# Changing a nanobody's loops against a RelE/ParE family toxin

One leucine on a target helix sat where all three CDR loops of the starting nanobody met. The target was a type II toxin-antitoxin system RelE/ParE family toxin from Burkholderiales, possibly just one domain of it. Every structure and binding outcome here was computed rather than measured.

Target sequence: MSIPVNARVRAVPNFLACLLAARAFMEEQDTASAPSRFKKLQAEVVKARALLSFAPASGRPARFLDAKSGWGQFQSEQARQLARALGMPELRELVLARHVVLYAHSKQDVVLLSMRHERQLAYRLQ

Starting nanobody, numbered sequentially along the chain: QVQLQESGGGLVQAGGSLTLSCAVSGLTVETHPMGWFRQAPGKEREFVAAIEPIGGSTYYTDSVKGRFTISRDNAKNTVFLQMNSLKPEDTAVYYCAASNLYFFPPSDKTEDYAYWGQGTQVTVSS

Modelled complex:
Amino acid sequence: MSIPVNARVRAVPNFLACLLAARAFMEEQDTASAPSRFKKLQAEVVKARALLSFAPASGRPARFLDAKSGWGQFQSEQARQLARALGMPELRELVLARHVVLYAHSKQDVVLLSMRHERQLAYRLQ
Amino acid sequence: QVQLQESGGGLVQAGGSLTLSCAVSGLTVETHPMGWFRQAPGKEREFVAAIEPIGGSTYYTDSVKGRFTISRDNAKNTVFLQMNSLKPEDTAVYYCAASNLYFFPPSDKTEDYAYWGQGTQVTVSS
Repeated sequence: MSIPVNARVRAVPNFLACLLAARAFMEEQDTASAPSRFKKLQAEVVKARALLSFAPASGRPARFLDAKSGWGQFQSEQARQLARALGMPELRELVLARHVVLYAHSKQDVVLLSMRHERQLAYRLQ
Repeated sequence: QVQLQESGGGLVQAGGSLTLSCAVSGLTVETHPMGWFRQAPGKEREFVAAIEPIGGSTYYTDSVKGRFTISRDNAKNTVFLQMNSLKPEDTAVYYCAASNLYFFPPSDKTEDYAYWGQGTQVTVSS
């Protein structure tokens, strides 16, 4: 059992832009339901923050790092460079109801980097 | 280019109220942590209030809690500080600030904010 670490959770602006992009997509699909669907996503992010603060390694190792395509390998290298620049070599994904969150972490720090819909092939990383 | 422009400062008697505004261009207040800091003569710049991106939870230094309210208008890309029950101790230059990194909760440290306005003077007379 991991000991709780009370890790400091942060997010880069790219992650927040991904949240707003998700809201825009929901509005495009159905304006009337978008507010409630986005509020549900926001609640999931709040729960993710609490979980990752408690246990930074709770997510799975990032699956896109196994990608075979040229685009996927480029994505993997971008993500690894970001993690090294932050001093946080561990890259993981946390799976939400319809989205996946990419984050980097150390023992006491977590930085939310990006988010994609489960059906998307790639993250926005910049 | 990012610009933050404060307005609304002035001279007010103790017990009075003022509303400060911070008009922002070059970044989106909804996706960046926004805060207010103040600097009294001969003192270091100190944290006053912050508002979280997107969800809008608010945080205050103890000396202003219950008297000051930070808010924002996403459509106008503007942040506000409503100051009620003003005291002579509130006399300071007030600065609007924005960060490139969202902390949970928002940072109360000046070094974590990348963008600053020029400040607006608030003077509270006895």

That leucine was the target's Leu16. Nanobody CDR1 and CDR2 lay against its helix, while CDR3 also ran along the target strand from Arg8 to Ala11. Each mutant was built on the working design, the best so far, and compared with it.

## Thr31 to Ile

Changing Thr31 to Ile in CDR1 was favored by the calculation, and this mutant became the working design. Ile kept Thr's contacts with target Leu16 and Leu20 and added Ala17, probably because a larger, nonpolar side chain suited that greasy helix face. The gain came despite a lost backbone hydrogen bond between nanobody Phe104 and target Val9.

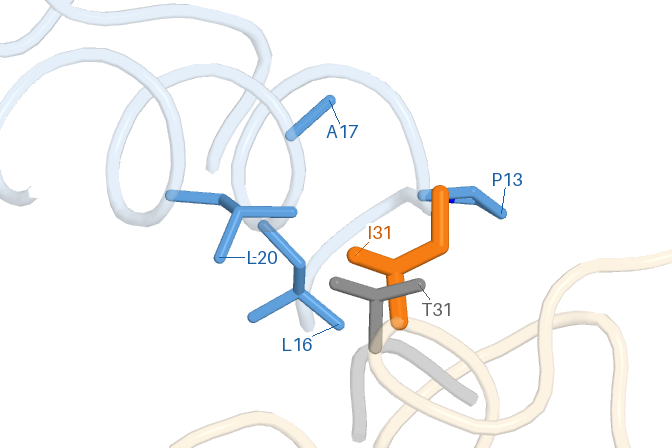
Thr31 to Ile near target Pro13, Leu16, Ala17 and Leu20, with the old side chain gray, the new one orange and target residues blue. The close-ups each come from a single predicted structure, whose polar contacts are dashed; the text counts only contacts that most of the models share.

## Ile31 to Thr and Leu101 to Trp

Together, Ile31 to Thr and Leu101 to Trp ranked lower, so neither was kept. Thr31 held target Leu20 but let go of Leu16 and Ala17. In CDR3, Trp101 touched target Arg10 and Val12 as Leu had, and nanobody Asp112 gained a salt bridge to target Arg8. Thinner helix packing may have been the cost, but the pair left Trp's own effect unknown.

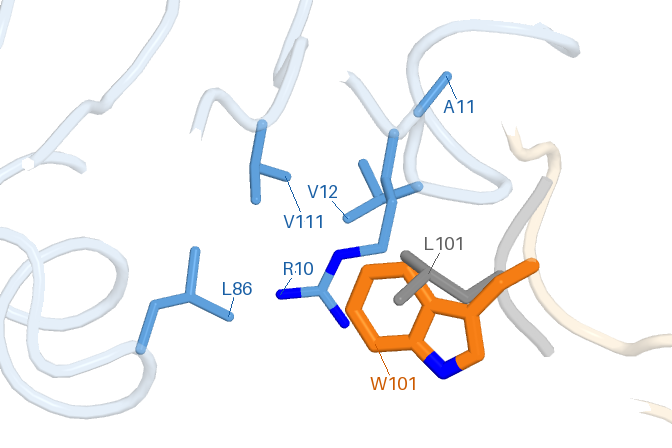
Leu101 to Trp near target Arg10, Val12 and Leu86.

## Lys109 to Ser

Lys109 to Ser in CDR3 came out ahead in the prediction and was carried forward. Neither side chain touched the target consistently, so the contacts did not explain the gain.

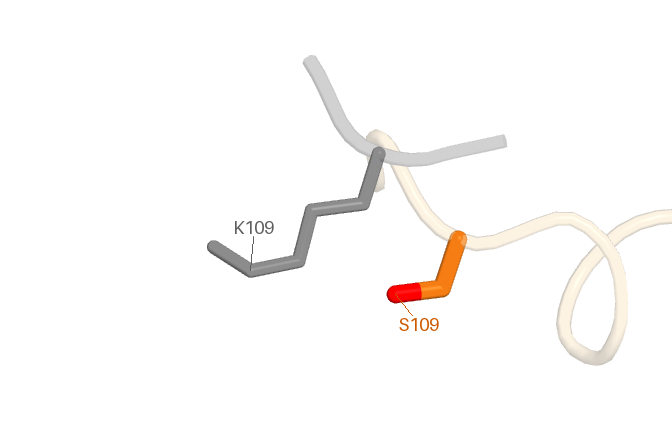
Lys109 to Ser, with no target residue close enough to draw.

## Leu101 to Tyr

The calculation favored Leu101 to Tyr, which joined the working design. Tyr lay against the same target residues, Arg10 and Val12. Elsewhere, nanobody Phe104 reached target Leu112, and nanobody Asp112 formed a salt bridge with target Arg8. A flat ring with a polar tip plausibly suited a spot shared by an arginine and a valine.

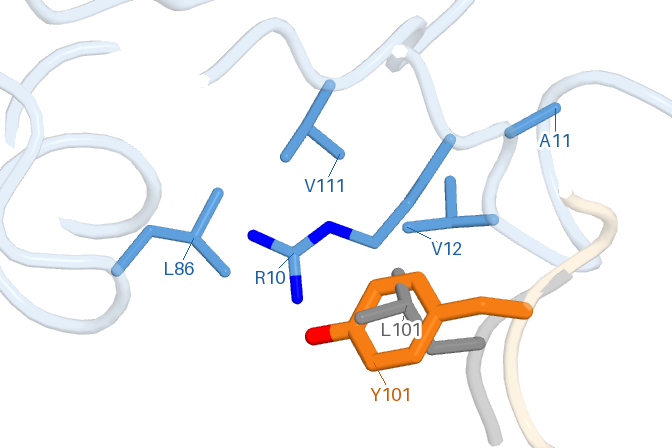
Leu101 to Tyr near target Arg10, Val12 and Leu86.

## Ile54 to Gly and Gly55 to Arg

Combining Ile54 to Gly with Gly55 to Arg in CDR2 was predicted to be very harmful, and both were dropped. Ile54 had nestled among target Leu16, Leu19, Leu20 and Phe38, while Gly55 only grazed target Gln42. The mutant could not be placed reliably. Removing a hydrophobic anchor could explain that, as could crowding from the new Arg.

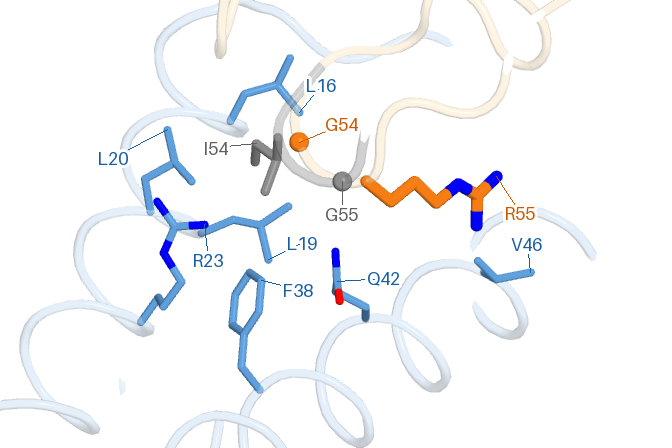
Ile54 to Gly and Gly55 to Arg near target Leu16, Leu19, Leu20, Phe38 and Gln42.

## Glu30 to Asp and Phe104 to Thr

The mutant carrying Glu30 to Asp and Phe104 to Thr ranked far lower and was discarded. In CDR1, Glu30 had rested on target Leu20 and formed a salt bridge with Arg23. Phe104 had spanned target Val9, Arg10, Ala11, Arg49 and Leu112. Both replacements were smaller, and with no trustworthy binding geometry, the blame could not be divided.

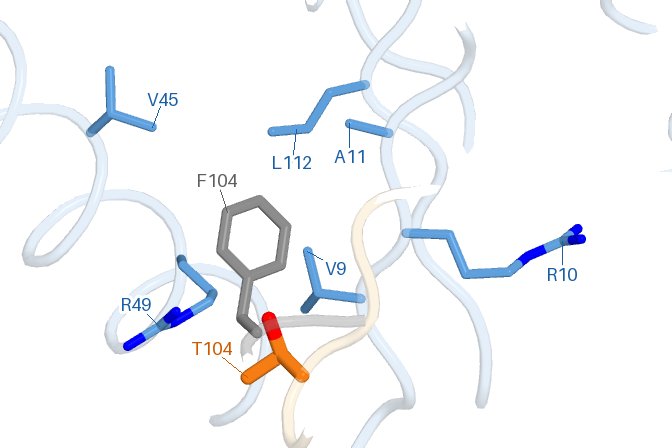
Phe104 to Thr near target Val9, Arg10, Ala11, Arg49 and Leu112.

## Glu30 to Thr

Glu30 to Thr was strongly disfavored by the calculation, so Glu stayed. Thr lost the salt bridge to target Arg23 and only brushed Leu20, while nanobody Tyr102 slipped off target Leu16. The short, branched side chain may have lacked the reach to cover the helix.

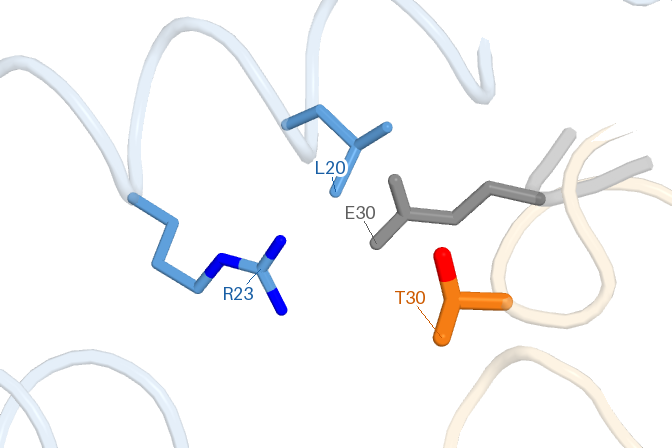
Glu30 to Thr near target Leu20 and Arg23.

## Ile31 to Thr

On its own, Ile31 to Thr came out behind, and Ile was retained. Ile had by then covered target Pro13, Leu16, Ala17 and Leu20, whereas Thr reached only the leucines. Nanobody Phe104 also lost target Leu112. This supported the case for nonpolar bulk at 31 and suggested that the reversion had contributed to the earlier setback with Trp101.

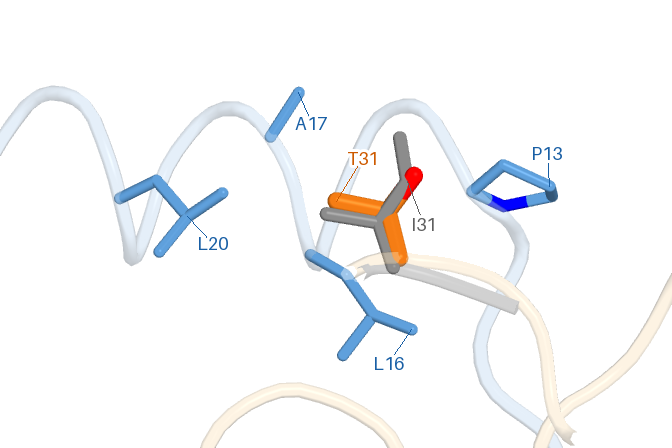
Ile31 to Thr near target Pro13, Leu16, Ala17 and Leu20.

## His32 to Tyr

His32 to Tyr in CDR1 was predicted to be helpful and was adopted. Both rings leaned on target Pro13, so no new partner accounted for the gain. A larger, less polar side chain may simply have covered the proline better.

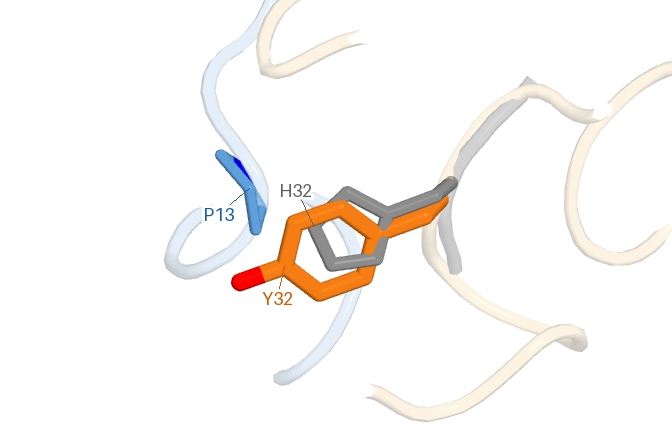
His32 to Tyr beside target Pro13.

## Glu30 to Arg and Pro105 to Arg

With Glu30 to Arg and Pro105 to Arg, the mutant ranked higher and became the working design. Arg30 stayed against target Leu20 but gave up the salt bridge to Arg23. Position 105 in CDR3 had no lasting target contact before or after, though neighboring Phe104 picked up target Val45.

Neither change could be credited alone. Still, the salt bridge was evidently dispensable here. Glu and Arg both have a methylene stretch that can lie on a leucine, so length may have been what Thr30 lacked.

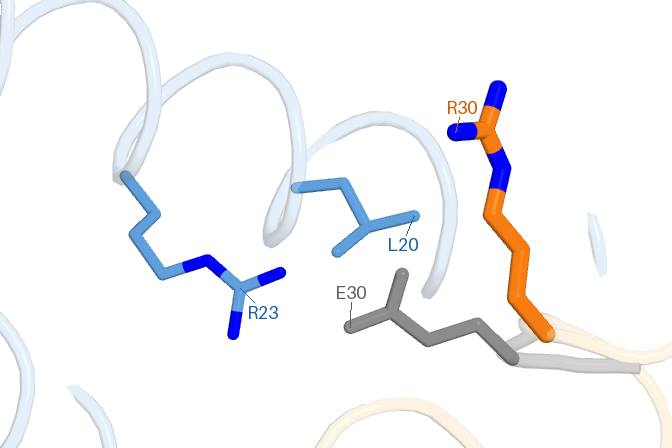
Glu30 to Arg near target Leu20 and Arg23.

## Tyr32 to Ile

Tyr32 to Ile was predicted to be harmless but no better, so Tyr remained. Ile touched target Pro13 just as Tyr had, suggesting that hydrophobic cover mattered more there than an aromatic ring.

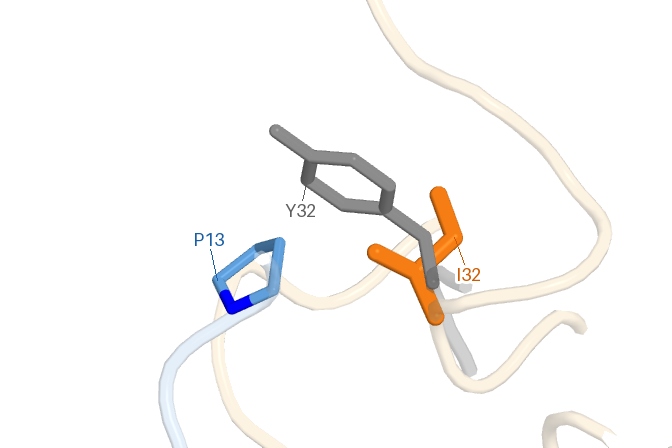
Tyr32 to Ile beside target Pro13.

## Ile54 to Phe

The calculation disfavored Ile54 to Phe, and it was set aside. Phe kept target Leu16, Leu19 and Leu20 but lost Phe38, and nanobody Phe104 lost target Val45. Both side chains are hydrophobic, so shape was the likely problem, with a broad ring fitting less snugly than branched Ile.

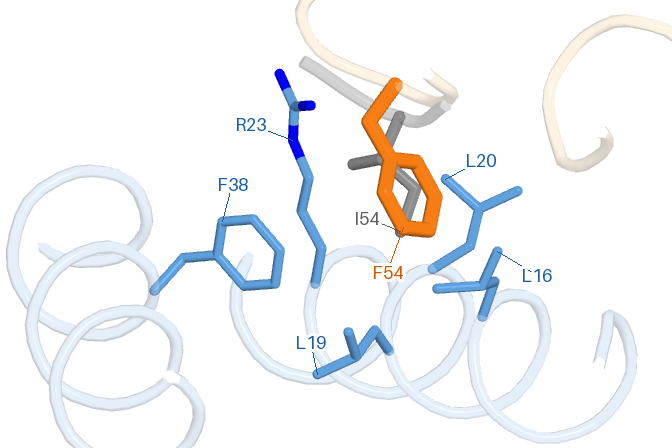
Ile54 to Phe near target Leu16, Leu19, Leu20 and Phe38.

## Phe103 to Val

Phe103 to Val in CDR3 came out behind in the prediction and was not kept. Phe had lain against target Arg8 and Arg10, while Val met only Arg10. The small side chain probably covered less of the long arginine stems.

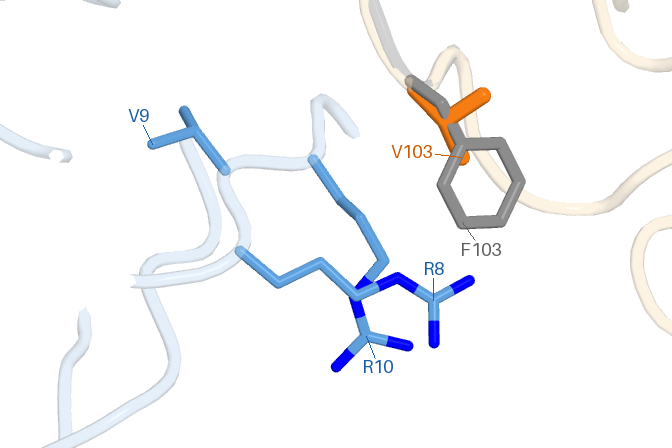
Phe103 to Val near target Arg8, Val9 and Arg10.

## Tyr102 to Asp

Changing Tyr102 to Asp in CDR3 ranked far lower, and Tyr stayed. Tyr102 had packed against target Leu16 while its backbone hydrogen-bonded to that of Ala11. The mutant yielded no dependable model of the complex, plausibly because a short, charged group made a poor neighbor for leucine.

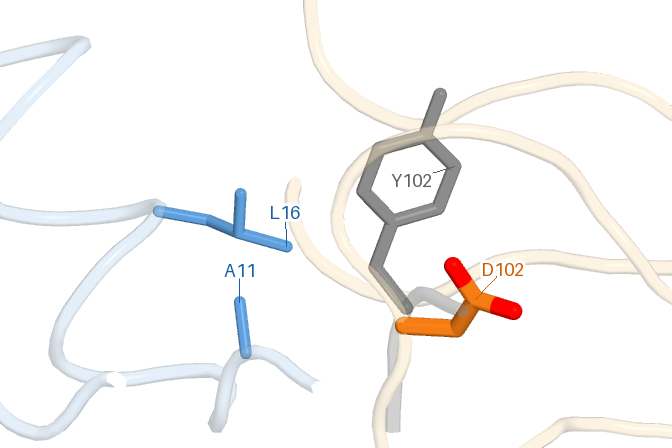
Tyr102 to Asp, laid onto the earlier design's pose, near target Ala11 and Leu16.

## Phe103 to Met

Phe103 to Met ranked about level, leaving the working design unchanged. Like Val, Met touched target Arg10 and lost Arg8, so that lost contact alone could not explain Val's result. A long side chain lying along Arg10 seemed to be enough.

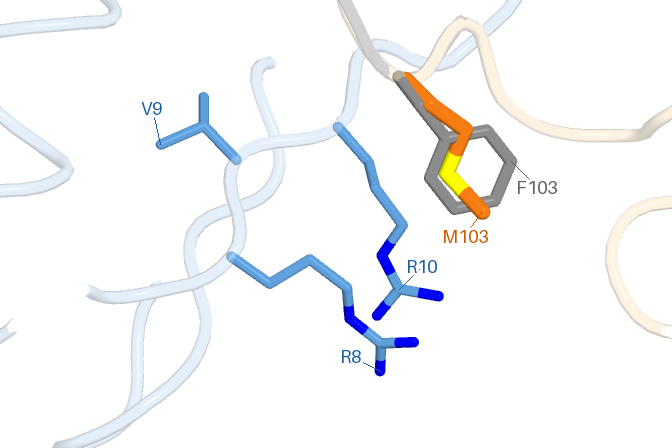
Phe103 to Met near target Arg8, Val9 and Arg10.

## Ile31 to Ser

Ile31 to Ser was predicted to be very harmful and was rejected. Ile had covered target Pro13, Leu16, Ala17 and Leu20, but with Ser the nanobody's position became uncertain. The order of Ile, then Thr, then Ser fitted a need for nonpolar surface here.

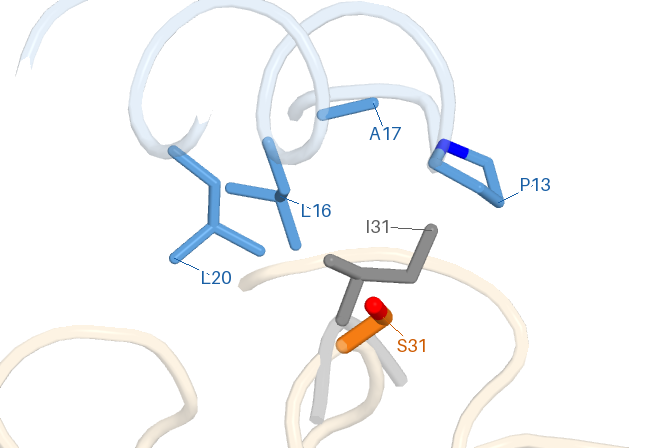
Ile31 to Ser near target Pro13, Leu16, Ala17 and Leu20.

## Tyr102 to His

The calculation strongly disfavored Tyr102 to His, so Tyr was kept. No convincing arrangement emerged to replace Tyr's packing on target Leu16 and its backbone bond to Ala11. Both His and Asp have the backbone groups for that bond, which suggested that Tyr's larger, less polar ring helped seat the loop.

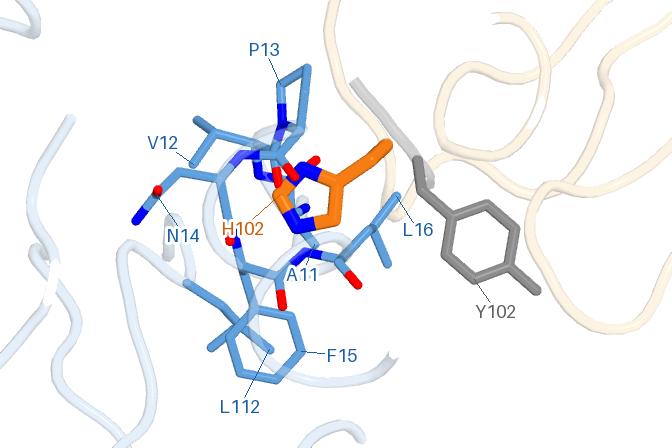
Tyr102 to His, laid onto the earlier design's pose, near target Ala11, Pro13, Leu16 and Leu112.

## What the target wanted from a binder

The best design carried Arg30, Ile31, Tyr32, Tyr101, Arg105 and Ser109. It ranked far higher than the start, with a confidently predicted interface.

Final nanobody: QVQLQESGGGLVQAGGSLTLSCAVSGLTVRIYPMGWFRQAPGKEREFVAAIEPIGGSTYYTDSVKGRFTISRDNAKNTVFLQMNSLKPEDTAVYYCAASNYYFFRPSDSTEDYAYWGQGTQVTVSS

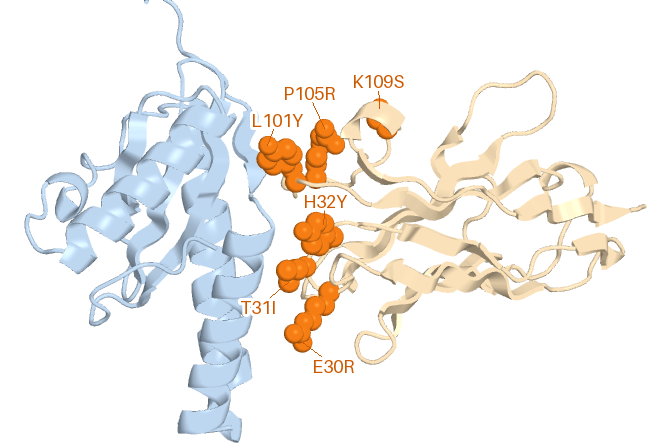
The whole final complex, with the target pale blue, the nanobody pale orange and side chains that differ from the start as orange spheres.

On the target helix around Leu16 and Leu20, the predictions favored fitted hydrophobic cover: Ile at nanobody positions 31 and 54, with Pro53 alongside, and Tyr or Ile at 32 against target Pro13. Nanobody position 30 appeared to need length more than negative charge.

Along the target strand, they favored Tyr at nanobody position 101, Phe or Met at 103, and Tyr at 102, linking the strand to target Leu16. Nanobody Phe104 made broad contact from target Val9 across to Val45, Arg49 and Leu112, though it was never changed alone.

The predictions argued against small or polar replacements at nanobody positions 31 and 102, short side chains at 30 and 103, and a bulky Phe at 54.